Q: One glutamate on a helix of the target meets four heavy-chain residues of the starting antibody. What are the two molecules?

A: The target is a bacterial transcriptional regulator of the ArsR family, and the binder is an antibody Fv. All structures here are predictions, and every outcome is inferred from them rather than measured.

Q: The target sequence is: MEFDSAISAFSALSQETRLQALRLLVKKGPGGLSAGALAEALGVSAPTMSFHLKELANAGLVLSRKTGRSVIYAADYAGVRALVDFLLADCCQGDPRLCGPYVIKEKQETAV

The starting heavy and light chains are: VH: QVQLQQSGADLVRPGASVKLSCTASGFDINDVSMHWVKQRPEQGLEWIGRINALLKFAKYAPKFQDKATLTADTSSNTAYLQLSSLTSEDTAVYYCGRLMEHRSWGQGTTLTVSS VL: DIVMTQSQKLMSTSVGDRVSITCKASQIVNTDLAWYQQKPGQSPKPLIYLASTRHTGVPDRFTGSGSGTDFTLTINNVQSDDLADYFCLQSLSSPWTFGAGTKLELK

Predicted starting complex, target first:
């Protein structure tokens, strides 16, 4: 992941509704949710939610698909993993006491 | 088919705490924000806050930050409003709801704080 | 906090009249504005959301308009059943805030 892409992703997550939306979509799994369902879950209007989902998509953090008349959003798990891996790249000089189990790069069993 | 059933009227003494309930049917409280609103007699409505049970996240109006605690029990599909250190200013009707596009409101719970 | 001002606390009207209830926000709220009707002893009943969208089952004589800071609820052909309190709610910015209400009465 390039620095410019990471800056875009963190900027997109630096907003309460967008951070909550990503967390909720991560918990929901690949099946995702509509903008309307997200709007109700997060206590915002549907137009406000659609704006935030566009910002997240532009930052590579969510994906969308059409299902008949609805647009379904899901977390882009590869994008989310890439952001976390970028942040922890060369982290802590390989010392698990500084970064805990996330430092173990030869095993990809730990993800956030 | 969507319903919000609130707990019955309560009479409590100043300085006590109370926990009001709001039980949902026809939908899962994990899928929505549950909102709470205060109404004093012949006064306007005040938004207390909202909770999303799945995210375990509550947001409060600053006026209620130290007065109210929002919780949820997903196994009983119930949201709760706890009010602490009660005074006469807390005498009101309290509503729960899925405000905005879905617009479901509970019937309200009358709380009276009196010596 | 965004202050929602309903400048008329009380409005007198007659059956069949057209009434306009106003709500002004102290800051821009886009179209995140709802209208509620409340009768004594009842919970608020939703009328309008997103400034102009009628809730299911609300008669066409109720019309919401405006955006930004200035909003209007218009009741055409007022019925005796429309005599109630009317509140606006902004939902763009936390804390969500209600107007103080406008009471519509017959006279």
């Amino acid at each position: 992941m390039e620095f410019d892409s990471a800056i875009s992703a963190f900027s997109a997550l630096s907003q309460e509704t967008r951070l909550q939306a990503l967390r909720l979509l991560v918990k929901k799994g690949p099946g995702g949710l509509s903008a309307g369902a997200l709007a109700e879950a997060l206590g915002v209007s549907a137009p406000t939610m659609s704006f935030h989902l566009k910002e997240l998509a532009n930052a590579g953090l969510v994906l969308s698909r059409k299902t008949g008349r609805s647009v379904i959003y899901a977390a882009d798990y590869a994008g989310v993993r890439a952001l976390v891996d970028f942040l922890l790249a060369d982290c802590c000089q390989g010392d698990p006491r500084l970064c805990g189990p996330y430092v173990i790069k030869e095993k990809q069993e730990t993800a956030v | 088919q969507v319903q919000l059933q609130q707990s019955g009227a309560d009479l409590v003494r100043p300085g006590a705490s109370v926990k009001l309930s709001c039980t949902a049917s026809g939908f899962d409280i994990n899928d929505v924000s549950m909102h709470w609103v205060k109404q004093r007699p012949e006064q306007g409505l005040e938004w207390i806050g909202r909770i999303n049970a799945l995210l375990k996240f509550a947001k409060y109006a600053p006026k209620f930050q130290d007065k109210a605690t929002l919780t949820a029990d997903t196994s009983s599909n119930t949201a709760y409003l706890q009010l602490s250190s009660l005074t006469s200013e807390d005498t009101a009707v309290y509503y729960c709801g899925r405000l905005m596009e879905h617009r479901s409101w509970g019937q309200g719970t009358t709380l009276t704080v009196s010596s | 906090d965004i202050v929602m001002t309903q400048s008329q606390k009380l409005m007198s009207t007659s059956v069949g009249d057209r009434v306009s209830i106003t709500c002004k926000a102290s800051q821009i709220v886009n179209t995140d504005l709802a209208w509620y009707q409340q009768k004594p002893g009842q919970s608020p009943k939703p009328l309008i959301y997103l400034a102009s969208t009628r809730h299911t089952g609300v008669p066409d004589r109720f019309t919401g308009s405006g955006s930004g800071t200035d909003f209007t609820l218009t009741i055409n052909n007022v019925q005796s059943d429309d005599l109630a309190d009317y509140f606006c709610l902004q939902s763009l910015s936390s804390p969500w805030t209600f107007g103080a209400g406008t009471k519509l009465e017959l006279k």

Numbering runs sequentially along each chain, and binder residues are marked heavy or light. That glutamate is target E40. What happens with heavy D31S, L54Y and R98H together?

A: Heavy D31 forms a salt bridge with target K28, heavy L54 lies against K27, and heavy R98 pairs with E40. Predicted binding is much weaker, and the variant has no reliable placement. Giving up two charge pairs while enlarging a contact residue could explain this, but no single swap can be blamed.

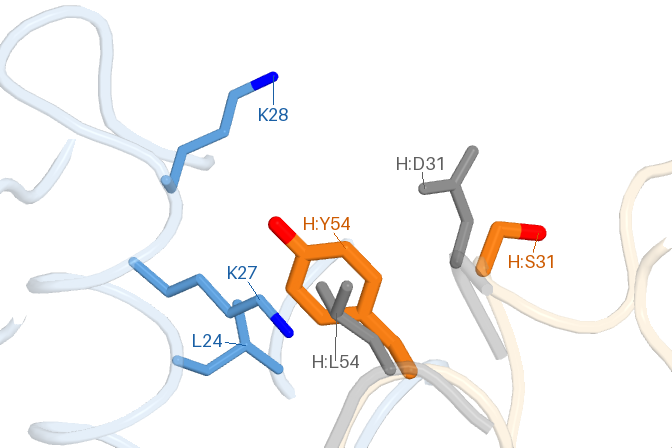
Heavy L54Y and D31S near target L24, K27 and K28, with old side chains gray, new ones orange and target residues blue. Only one of the repeated predictions is pictured each time, with dashes for its possible hydrogen bonds; the description keeps to bonds found in a majority of the models.

Q: What about heavy K59L alone?

A: This CDR-H2 lysine rests against target E16 and forms a salt bridge with it. The swap is strongly disfavored by the calculation, which finds no dependable arrangement of the complex. Leucine probably makes a poor neighbor for a carboxylate, offering neither charge nor hydrogen bonds.

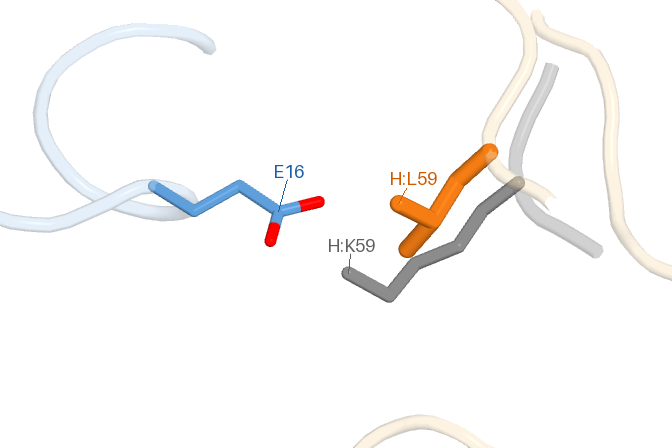
Heavy K59L beside target E16.

Q: And heavy S33F, L55T and R98Y?

A: Heavy S33 hydrogen-bonds to the backbone of target E40 and A41, heavy L55 lies across Q20, R23 and L24, and heavy R98 pairs with E40. The predicted effect is strongly negative, leaving the binding geometry uncertain. Crowding at the backbone, a smaller nonpolar contact and the missing charge are all plausible causes.

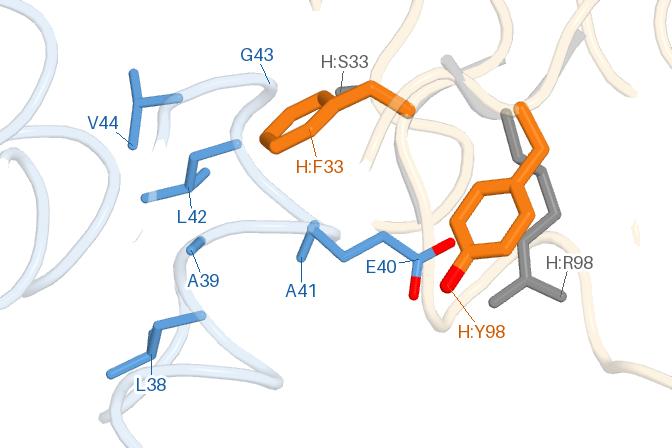
Heavy S33F and R98Y laid onto the earlier design's pose, near target L38 through V44.

Q: How does light S94T fare?

A: This CDR-L3 serine has no consistent contact with the target. Predicted binding is about the same, so the starting design remains the incumbent, the best so far. Threonine also stays clear of the target. Elsewhere, heavy S33 adds a backbone hydrogen bond with A41 and heavy R50 engages G43, to no evident benefit.

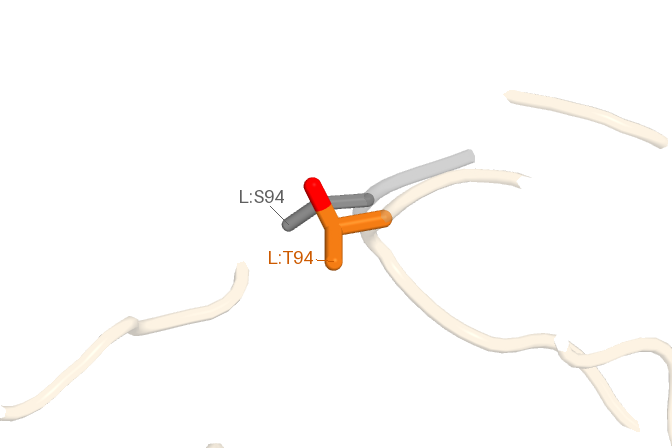
Light S94T, with no target residue close enough to draw.

Q: Suppose heavy S33Y and M100Q come with light L50Y?

A: Heavy S33 holds the backbone of target E40 and A41, heavy M100 sits against V44, and light L50 against P47. The calculation strongly disfavors the combination and cannot place it with confidence. A large ring may not fit where serine approaches the backbone so closely, though either other swap could contribute.

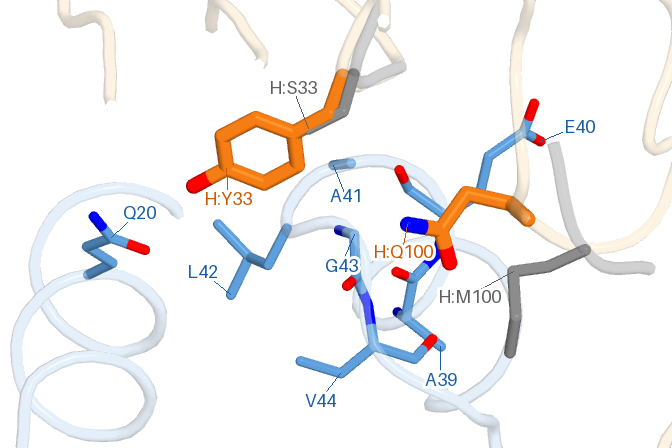
Heavy M100Q and S33Y laid onto the earlier design's pose, near target Q20 and A39 through V44.

Q: What does heavy N52Q do?

A: The CDR-H2 asparagine hydrogen-bonds to the backbone of target A41. Predicted binding is stronger, and this variant becomes the incumbent. Glutamine only grazes L24, A41 and L42, while heavy R50 gains a salt bridge with E16. The longer side chain may let the loop settle differently, so the benefit could be indirect.

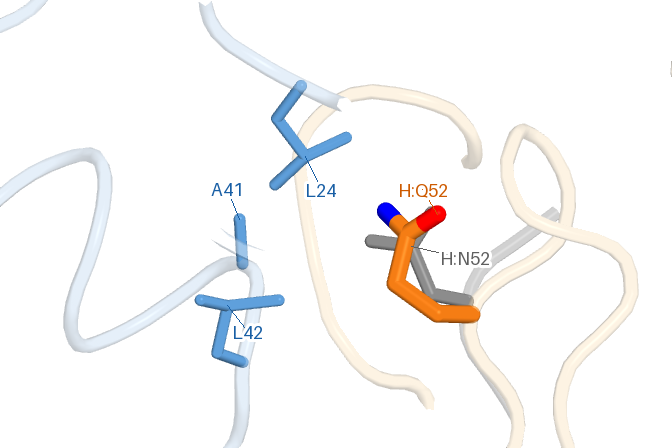
Heavy N52Q among target L24, A41 and L42.

Q: What about light S94T on this background?

A: The serine still has no lasting target contact. The predicted effect is neutral, and the swap is not kept. Threonine finds no partner either, and heavy H102 loses its packing against E40 without apparent cost.

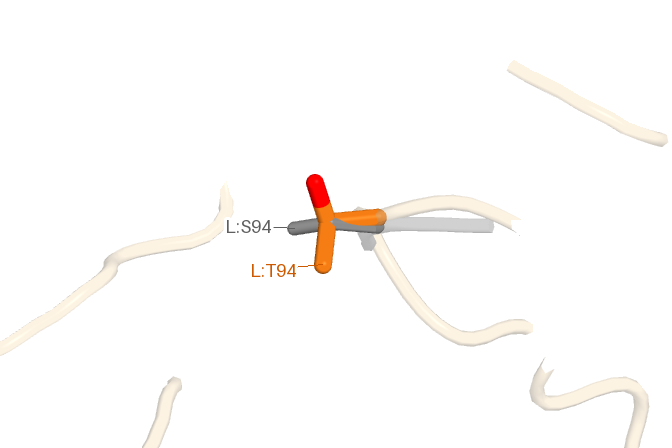
Light S94T, with no target residue within drawing range.

Q: How about heavy H35N and L55Y with light L92V?

A: Heavy H35 just brushes target G43, and light L92 just brushes T48, whereas heavy L55 is seated against Q20, R23 and L24. Predicted binding is far weaker, with no trustworthy model of the complex. Tyrosine may be too bulky for the leucine's place on that helix, but the swaps are not tested separately.

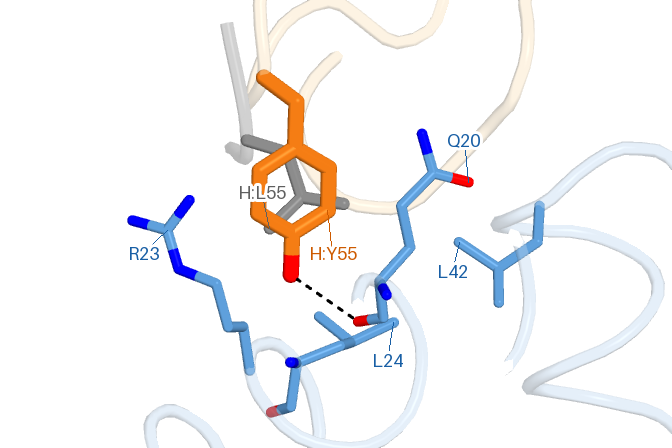
Heavy L55Y near target Q20, R23, L24 and L42.

Q: And heavy F57Y and M100Y with light P95V?

A: Heavy F57 lies against target E16 and Q20, heavy M100 now covers G43, V44 and S45, and light P95 has no regular contact. The variant is favored by the calculation, and all three swaps enter the incumbent.

Heavy Y57 keeps the ring contacts and adds a hydrogen bond to E16. Heavy Y100 spreads over A39, E40, V44 and S45 and bonds to the backbone of A46, while light V95 stays off the target. Heavy Q52 gains a bond to the A41 backbone, but heavy R50 loses its bond to L42 and heavy K59 its salt bridge. Tyrosine's pairing of a ring with a hydroxyl may suit these partly polar surfaces, although the credit cannot be divided.

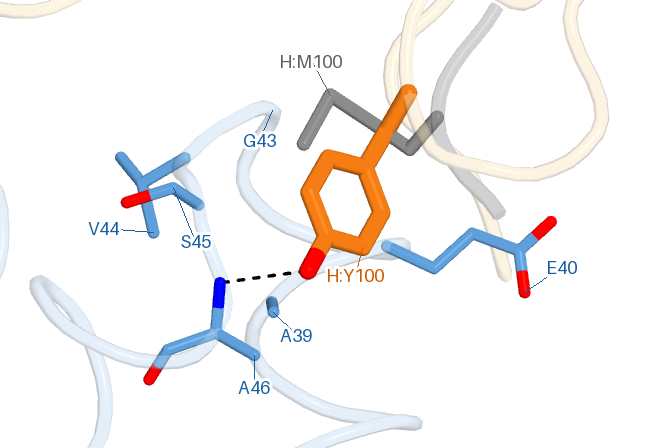
Heavy M100Y near target A39, E40 and G43 through A46.

Q: Does light S94T matter with valine next door?

A: The serine now lightly touches target E16. Predicted binding is essentially unchanged, and the incumbent stands. Threonine rests against E16, and heavy K59 recovers its salt bridge there. That bridge seems able to come and go at little cost, so its loss alone may not explain the heavy K59L result.

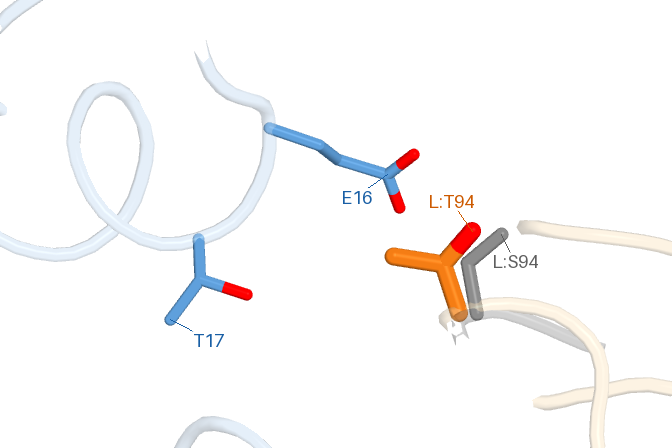
Light S94T near target E16 and T17.

Q: What if heavy Y100S removes the CDR-H3 ring?

A: The tyrosine contacts target A39, E40, V44, S45 and the A46 backbone. The calculation has no clear preference, so tyrosine stays. Serine retains only a faint contact with E40. The broad tyrosine contact therefore looks dispensable, and is unlikely to account for the earlier gain.

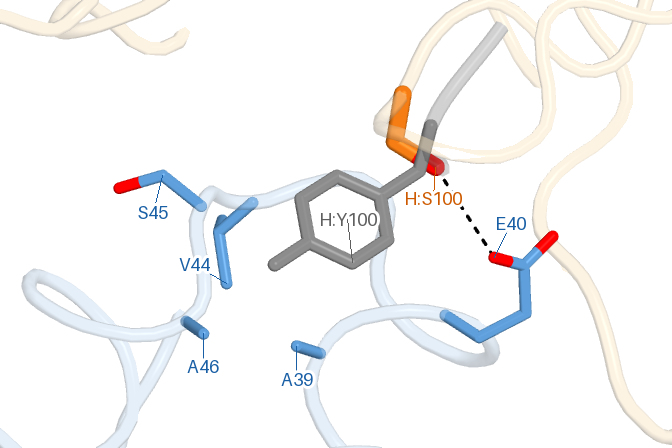
Heavy Y100S near target A39, E40, V44, S45 and A46.

Q: What comes of heavy S33L?

A: The serine makes backbone-to-backbone hydrogen bonds with target E40 and A41 and sits against L42. The predicted effect is negative. Leucine contacts L42 and G43, but those bonds disappear, as do the bonds from heavy Q52 to A41 and from light D32 to S45 and T48. A restored heavy K59 salt bridge and a heavy Y100 bond to the V44 backbone do not compensate. Bulk here probably holds the two backbones apart, which also fits the variants carrying phenylalanine or tyrosine.

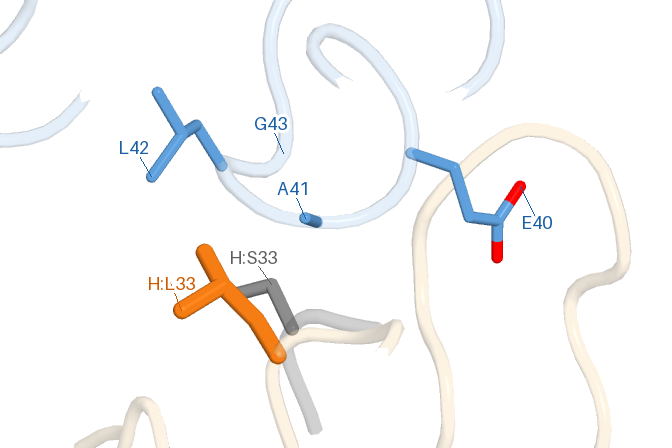
Heavy S33L against target E40, A41, L42 and G43.

Q: And heavy Y57L?

A: This tyrosine lies on target E16 and Q20 and hydrogen-bonds to E16. With leucine, predicted binding is weaker. Only the Q20 contact survives at this position, and the heavy R50 salt bridge to E16 and heavy Q52 bond to A41 also go. The ring likely supplies reach and supports neighboring contacts. Since ring and hydroxyl leave together, their separate worth remains unknown.

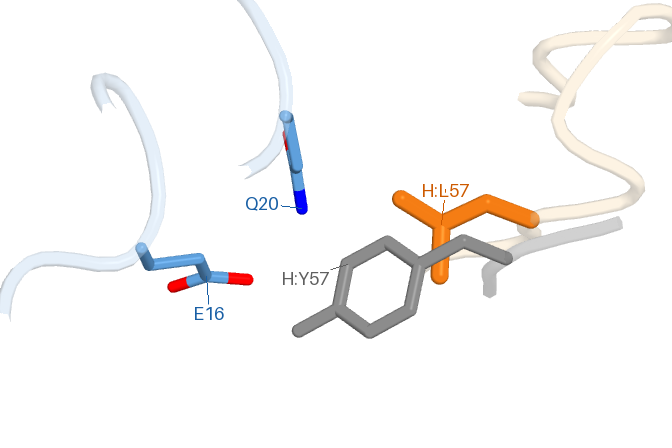
Heavy Y57L beside target E16 and Q20.

Q: What about light L92R?

A: The leucine makes only glancing contact with target T48. The swap is disfavored by the calculation. Arginine touches T48 just as lightly, and light D32 loses its hydrogen bond to that threonine. The new positive charge might draw the aspartate away, though the contacts do not establish this.

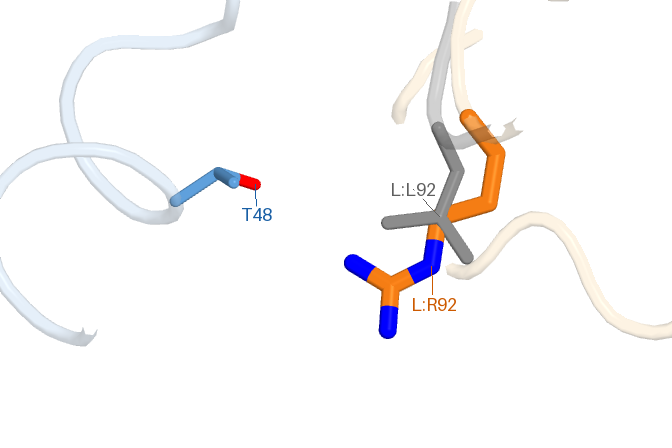
Light L92R near target T48.

Q: How does heavy D31Y fare?

A: In the incumbent, this aspartate only skims target A37, E40 and A41. The predicted effect is negligible, and aspartate stays. Tyrosine reaches L24 and L33, while heavy L54 loses its own contact with L24, so one nonpolar contact may simply replace another.

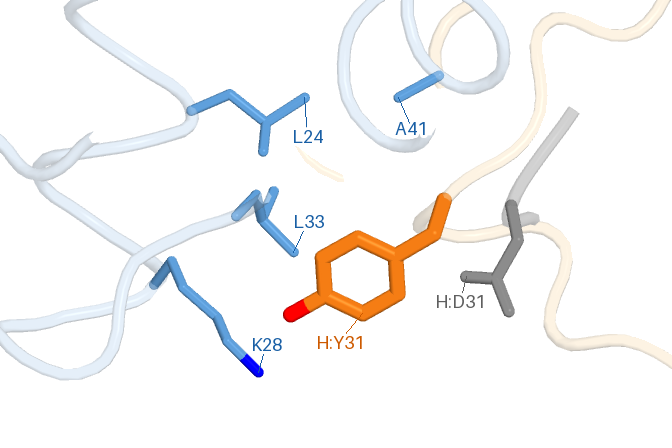
Heavy D31Y near target L24, K28, L33 and A41.

Q: And heavy H35Q?

A: The histidine is at the edge of contact with target G43. Predicted binding is stronger, making this the incumbent. Glutamine has no persistent target contact, so the contacts do not explain the gain. An effect on packing within the antibody is possible.

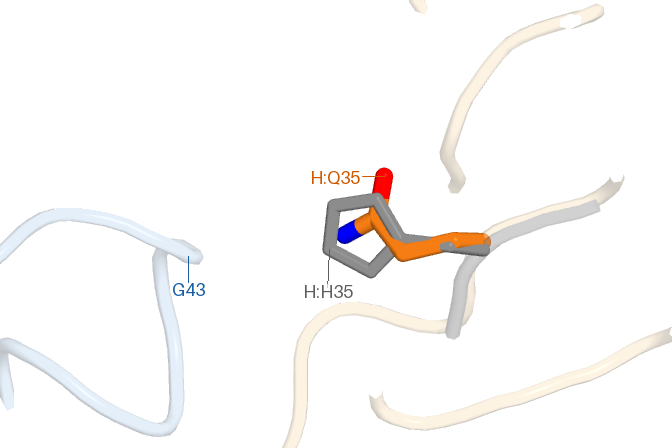
Heavy H35Q near target G43.

Q: Which design is best overall?

A: The one carrying heavy H35Q, N52Q, F57Y and M100Y with light P95V. Its predicted binding is much stronger than the start's, and its interface is modelled with confidence.

Its sequences are: VH: QVQLQQSGADLVRPGASVKLSCTASGFDINDVSMQWVKQRPEQGLEWIGRIQALLKYAKYAPKFQDKATLTADTSSNTAYLQLSSLTSEDTAVYYCGRLYEHRSWGQGTTLTVSS VL: DIVMTQSQKLMSTSVGDRVSITCKASQIVNTDLAWYQQKPGQSPKPLIYLASTRHTGVPDRFTGSGSGTDFTLTINNVQSDDLADYFCLQSLSSVWTFGAGTKLELK

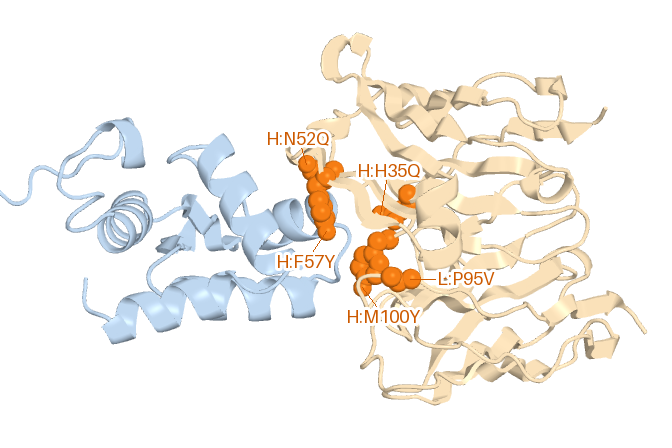
The whole final complex, with the target pale blue, the binder pale orange and side chains that differ from the start as orange spheres.

Q: What does this target want from a binder?

A: The predictions favor a close approach to the backbone of target E40 and A41, with a small serine at heavy 33 and glutamine at heavy 52. Target E16 is met by a positive charge from heavy R50 and a ring and hydroxyl from heavy Y57, while heavy R98 pairs with E40. Heavy L54 and L55 cover the helix from Q20 to K27, although those leucines and heavy R98 are only ever changed alongside other residues.

Along target G43 to T48, light W96 and L50 supply nonpolar contact, and light D32 accepts hydrogen bonds from S45 and T48. Glutamine is favored over histidine at heavy 35, while heavy 31, heavy 100 and light 94 tolerate the single swaps tried. The predictions argue against bulk at heavy 33, leucine at heavy 57 or 59 beside E16, and arginine at light 92.